# Side-chain swaps in a minibinder against a GAF domain-containing protein

The target was a GAF domain-containing protein from Comamonadaceae.

Target sequence: MTEVLSLEVCERLCDALPRAATVDAALGHIESARRALLGPGLLTVNLNATAPDDPPDEVQLQRLWSSDPQAYPVAGRKRKRLTRWTQQLLLRAEVFVGEGETALAEVFDDHALIAALGLRAVVNVPLLEDGRCAATFNVLGTRARWTQQEIALVRLLALLATPWVLRARRDAWASQPGPPGSRPPFTVA

Starting binder: MKRREGLTKKELEDLVKLLEKAVKKTEKYYRENKNSADKGYYNLIKQDKEFLKRFIEKLREVIAK

Folding the sequences together gives this model.
């Protein structure tokens, strides 16, 4: 299967993304490119909200952005236990690839909603700040498998999204003057 | 200055540095594997490198304003 970057999609993204005035606009351009290149699916971005003083068996995620706000709205922080998935993605900062309903059911509490939306596979890409996972870039697709090219395209789009996502994360934290150890609420600009 | 066109100048410069690192990694990977039997995959990596270089050029144009 020969799947290449569309020159037209690439030129549109090169024009639009540097000029995006907000995080929402930038992620909108990236979602438009994702849909054009990979077809129907879902894009979400979650912030890694885990603090050093959180219990060692927990991590925290907060959804910053969603291409389907009805099904996957921007939300407050959610606690998650350490699992093979959270350790791989959030602690080791390694890409996770899940293919097929069974694989997704083993990993995701919301697998029934994923299946109901016709989604059959996922790529979770960690977005790095200082070598650590600061956020996740999550693409779900309607086919049960990913080619290596499709995974590479998701990783490319994640790379391009990184500065806007990190800026949003910094803005959320900068507005929270609290005592040491307190967990600031996230604000989406 | 009236309004920002997205990232600040420093953020755009940091993105250029990040993308330049990605280009260098892609070039190194391509050189080390150019004789691989999976030629189709390495041609797609080459296309990604070319896209990154064009993106860097556009970013530099925006920074120069």

All structures and outcomes described here are a model's predictions, plausible but untested by experiment.

## Both helices and the chain ends

The first variant, K58->Y, changed a lysine in the binder's second helix that lay against target C14 and formed a salt bridge with target D15. The swap was predicted to be harmful, and the starting design remained the baseline. The binder could no longer be placed reliably, so there were no new contacts to interpret. Lost charge or added bulk may have been responsible.

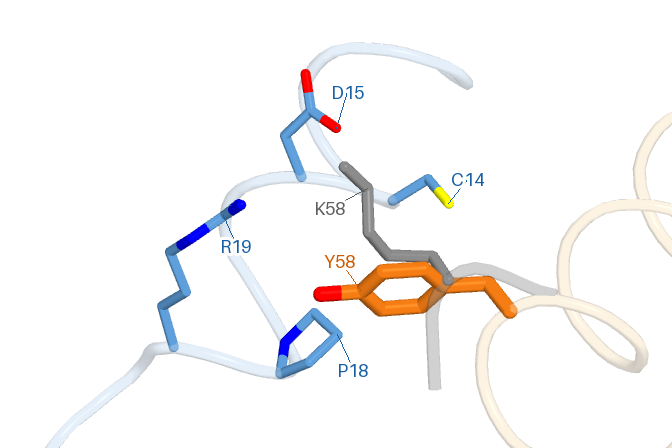
K58->Y near target C14, D15, P18 and R19, with the old side chain gray, the new one orange and target residues blue. Dashes in these pictures mark polar contacts in a single prediction; only those that persist from model to model count as bonds in the text.

In the first helix, L15->Y replaced a leucine resting on target P163. This variant was expected to be a much stronger binder and became the baseline. The tyrosine lay against target L160, P163 and W164 and hydrogen-bonded to the backbone of L160. Its ring probably covered this hydrophobic patch more fully, with the hydroxyl holding it in place.

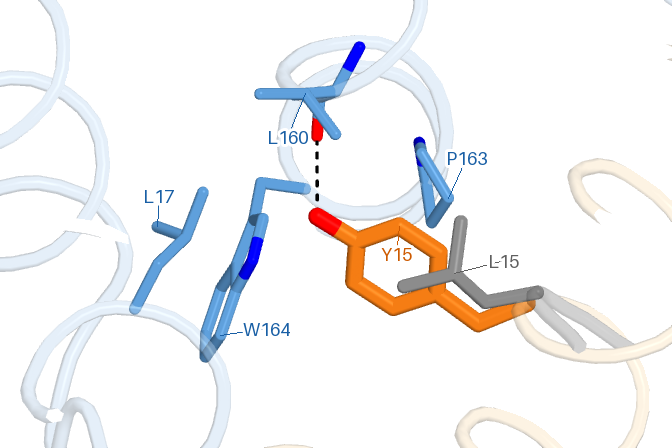
L15->Y among target L17, L160, P163 and W164.

R54->K exchanged one positive residue for another at a position now touching target C14. It was predicted to be harmless, but brought no gain and was not kept. Lysine also reached C14, suggesting that either long side chain could supply the contact.

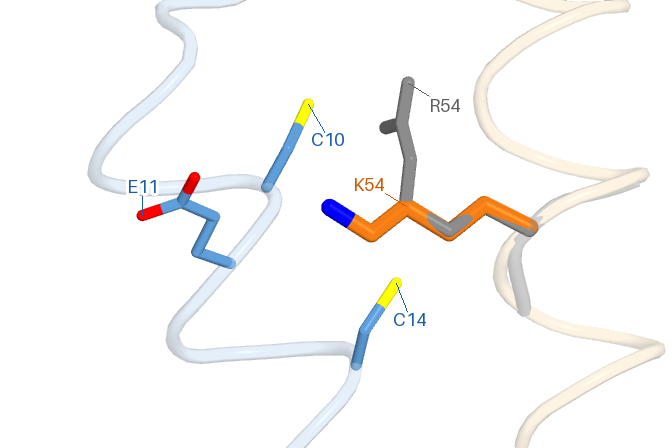
R54->K beside target C10, E11 and C14.

At the binder's C-terminus, K65->E reversed a positive charge close to target R19. The variant scored level with the baseline, which stood. The glutamate formed a salt bridge with R19, but binder E61 lost its own, so one pairing apparently just replaced another.

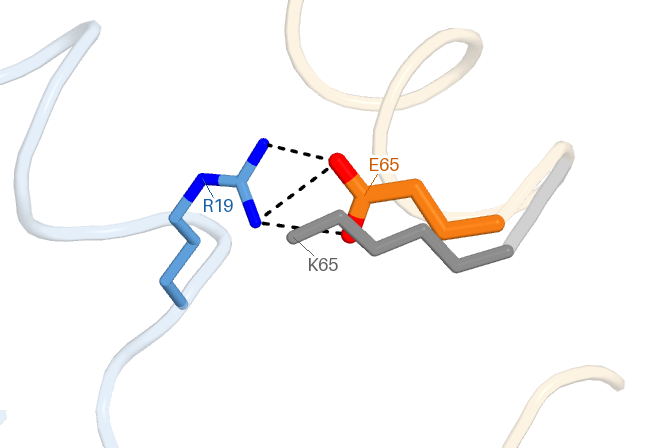
K65->E beside target R19.

At the other end, M1->E altered a residue with no lasting target contact. It was expected to neither help nor hurt, and was left out. The glutamate found no steady partner either.

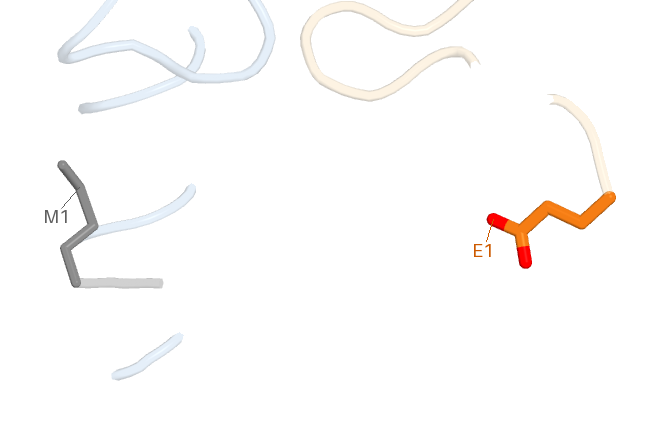
M1->E, with the old binder overlaid on the new pose and no target residue close enough to draw.

## Around target R167 and L160, and the N-terminus

E11->Y replaced the binder glutamate that formed salt bridges with target R167 and R170. This was predicted to be very damaging and was dropped. Tyrosine made only a hydrogen bond to R170, and binder L19 lost contact with target L160. Beyond removing a charge, the bulky ring may have disturbed how the first helix sat.

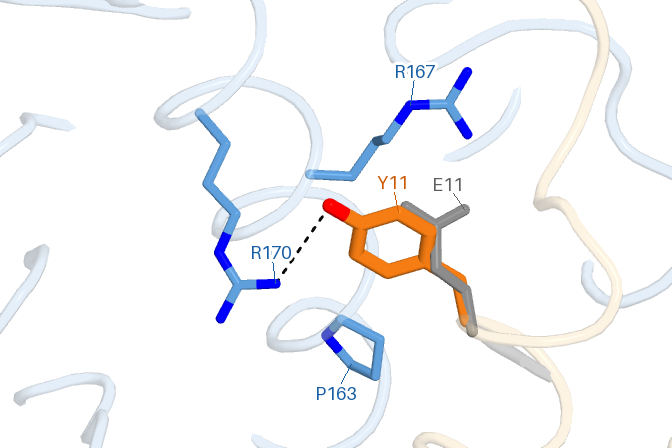
E11->Y near target P163, R167 and R170.

Y15->I removed the ring that touched target L160, P163 and W164, along with its hydrogen bond to the target backbone. The variant scored far below the baseline, so tyrosine stayed. No reliable bound arrangement emerged. Isoleucine lacks tyrosine's reach and hydroxyl, and branches closer to the backbone than the original leucine, which could make it the poorest fit of the three.

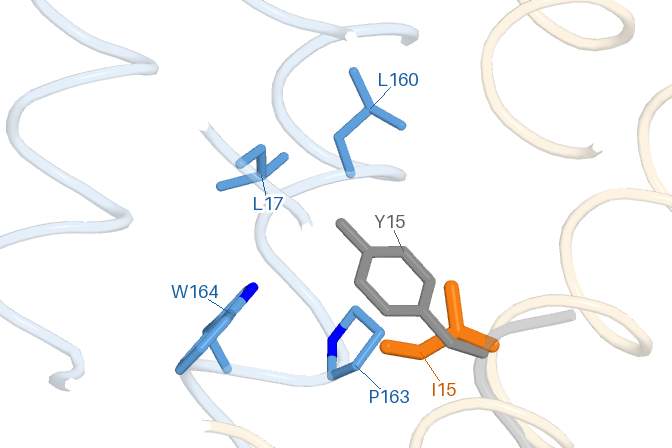
Y15->I among target L17, L160, P163 and W164.

F51->V shrank a second-helix residue nestled among target L5, C10, L13, C14, L156 and L160. The swap was predicted to be tolerated, though it was not adopted. Valine retained only C10, while binder F55 gained target L13. That neighbor may have compensated in part, but the contacts do not fully explain why so much packing was dispensable.

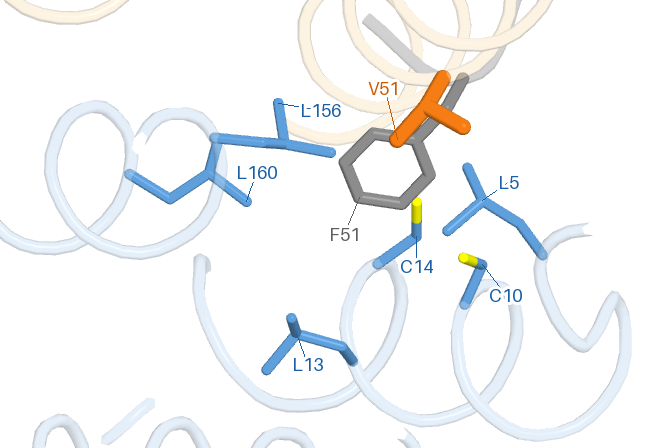
F51->V among target L5, C10, L13, C14, L156 and L160.

K2->E reversed a charge in the binder's N-terminal loop, at a position without a steady target partner. It scored about even with the baseline and was set aside. The glutamate made no lasting contact, and although binder R4 no longer sat near the like-charged target R167, that relief seemed to matter little.

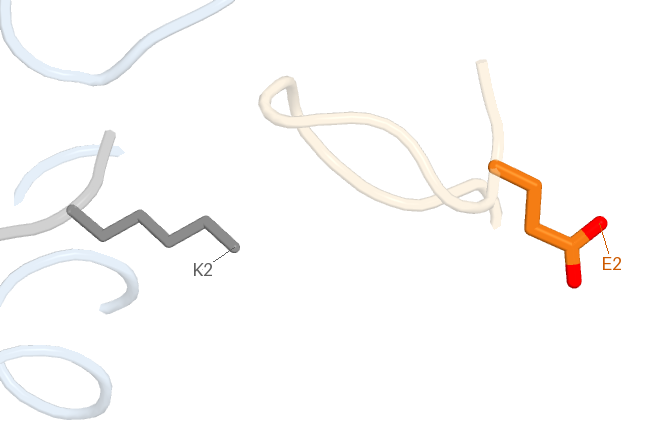
K2->E, with the old binder overlaid on the new pose and no target residue in drawing range.

## The helix bodies and target L156 to L160

D48->I changed a second-helix aspartate that only grazed target L5, A152 and L156. It was predicted to be advantageous and joined Y15 in the baseline. Isoleucine settled against L156, while binder G40 and Y41 gained contacts with target Q149, and binder L44 traded target A152 for V4. A nonpolar side chain probably suited this greasy surface better than a charge, which is costly to remove from water.

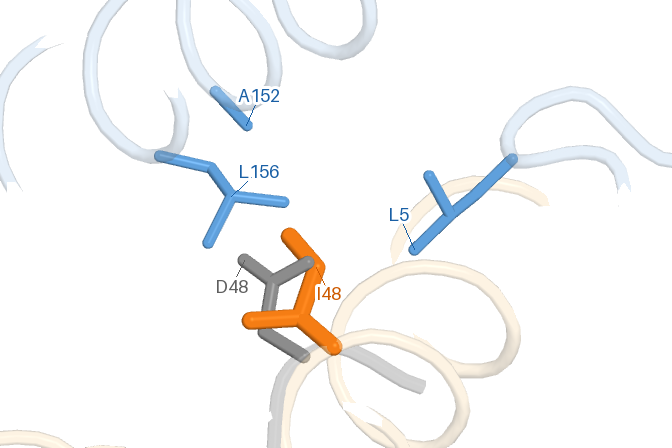
D48->I near target L5, A152 and L156.

Y30->L altered a first-helix residue that had no persistent contact with the target. The variant scored above the baseline and replaced it. Leucine made no steady contact either, so the interface does not explain the gain. Better helix formation or packing within the binder is one possibility.

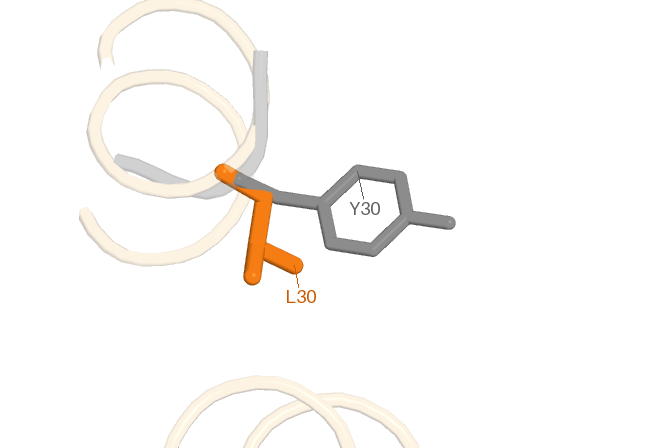
Y30->L, with no target residue near enough to show.

L19->D put a charge where the binder's leucine leaned on target L159 and L160. The change was predicted to be harmless, and the baseline stayed as it was. Aspartate only brushed those two leucines, which suggests a peripheral contact where a charge could remain in water.

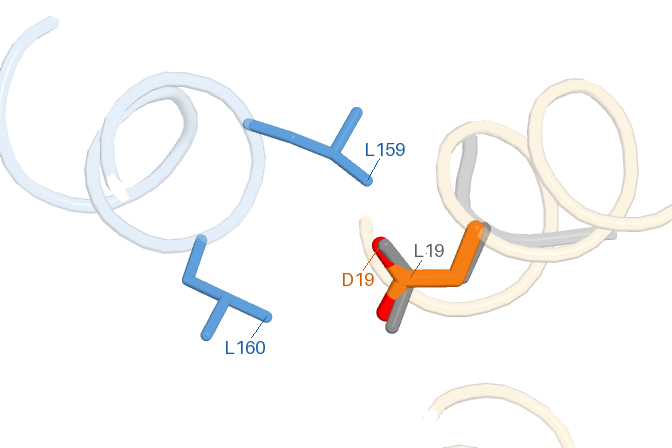
L19->D beside target L159 and L160.

## Target P18 to A21 and the nearby arginines

L12->F enlarged a binder residue that scarcely reached target P18. It was expected to make no real difference and was not carried forward. The ring did rest on P18, but the added contact was perhaps too exposed to contribute much.

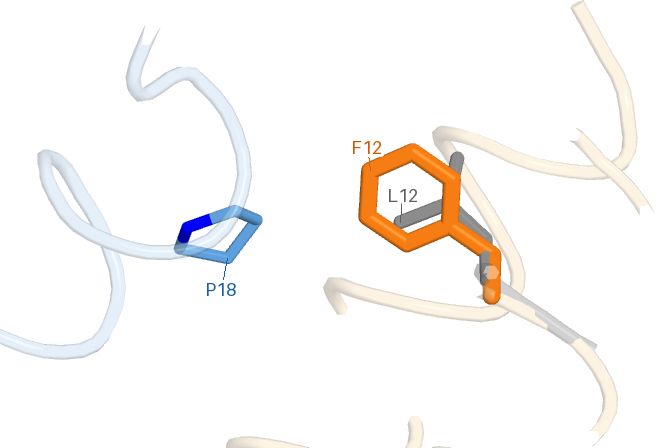
L12->F beside target P18.

E11->S put a small polar residue in place of the binder glutamate paired with target R167 and R170. The swap was predicted to be tolerated, without displacing the baseline. Serine lost both salt bridges and only skimmed R170. Those bridges therefore looked dispensable, and the tyrosine penalty more likely came from bulk, although that swap was made on an earlier baseline.

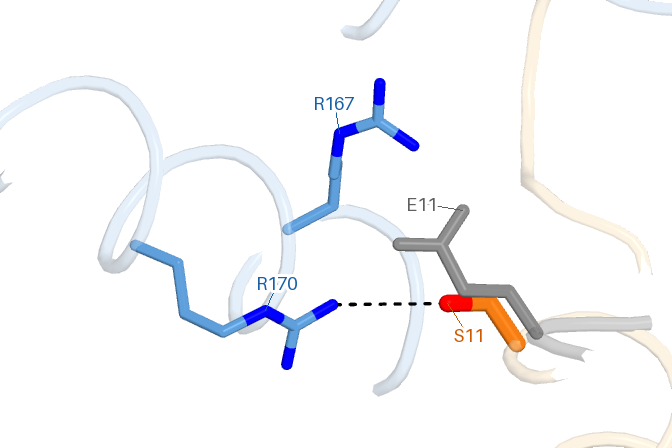
E11->S near target R167 and R170.

In the binder's N-terminal loop, E5->R changed a residue in marginal contact with target A21. It scored on a par with the baseline and was not retained. The new residue hydrogen-bonded to target A21 and R167, but through its backbone, so the arginine side chain probably added little.

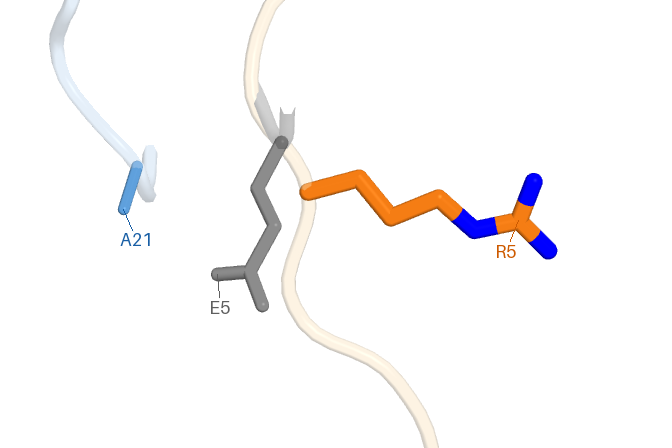
E5->R beside target A21.

L59->K introduced a charge where the second helix met target P18. This variant was expected to be a weaker binder, and leucine stayed. Lysine still touched P18, but binder Y15, L18 and L19 lost contacts with target W164, P163 and L160, respectively. The leucine may have helped hold the two binder helices in position.

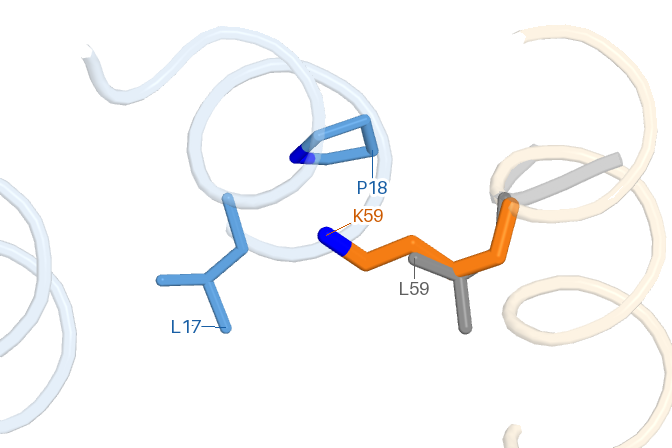
L59->K near target L17 and P18.

L7->M replaced a binder loop residue lying against target W164. The predicted effect was neutral, leaving the baseline unchanged. Methionine kept W164 and added target P163, though its greater flexibility may have offset the extra contact.

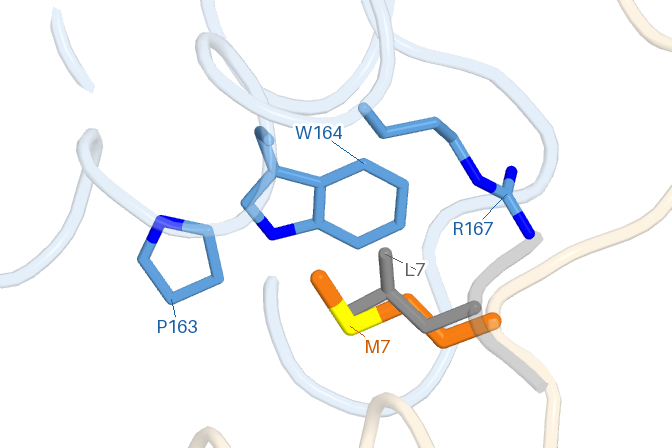
L7->M near target P163, W164 and R167.

E5->I placed a hydrophobic side chain where the binder's glutamate hardly met target A21. It scored about the same as the baseline and was not kept. Isoleucine made closer contact with A21, but with acidic, basic and nonpolar residues faring alike, the position appeared permissive.

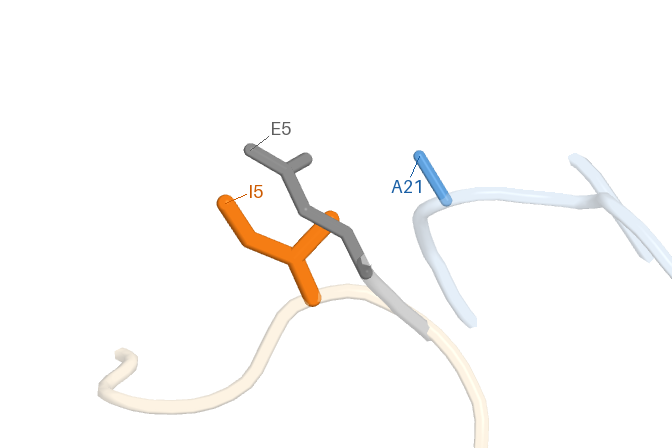
E5->I beside target A21.

## The whole interface

The best design combined L15->Y, D48->I and Y30->L, and was expected to be a much stronger binder than the start.

Final binder: MKRREGLTKKELEDYVKLLEKAVKKTEKYLRENKNSADKGYYNLIKQIKEFLKRFIEKLREVIAK

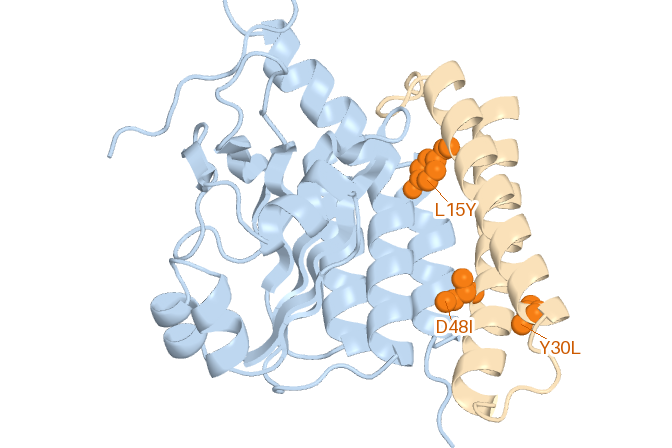
The final complex, with the target pale blue, the binder pale orange and the side chains changed by L15->Y, Y30->L and D48->I as orange spheres.

The predictions favored a mostly hydrophobic binding face. On the first helix, the clearest preference was tyrosine at 15, covering target L160, P163 and W164 while hydrogen-bonding to the backbone. On the second, they favored nonpolar residues at 48 against target L156 and at 59 against target P18, and lysine over tyrosine at 58. Binder L18, L44, L52 and F55 also lined the modelled interface but were never varied. Away from the target, leucine was preferred to tyrosine at 30.

The swaps to avoid, by these predictions, were tyrosine at binder 11 or 58, isoleucine at 15 and lysine at 59. Smaller residues were tolerated individually at 11, 19 and 51, while extra contacts at 5, 7 and 12 and charge changes at the chain ends brought no predicted gain.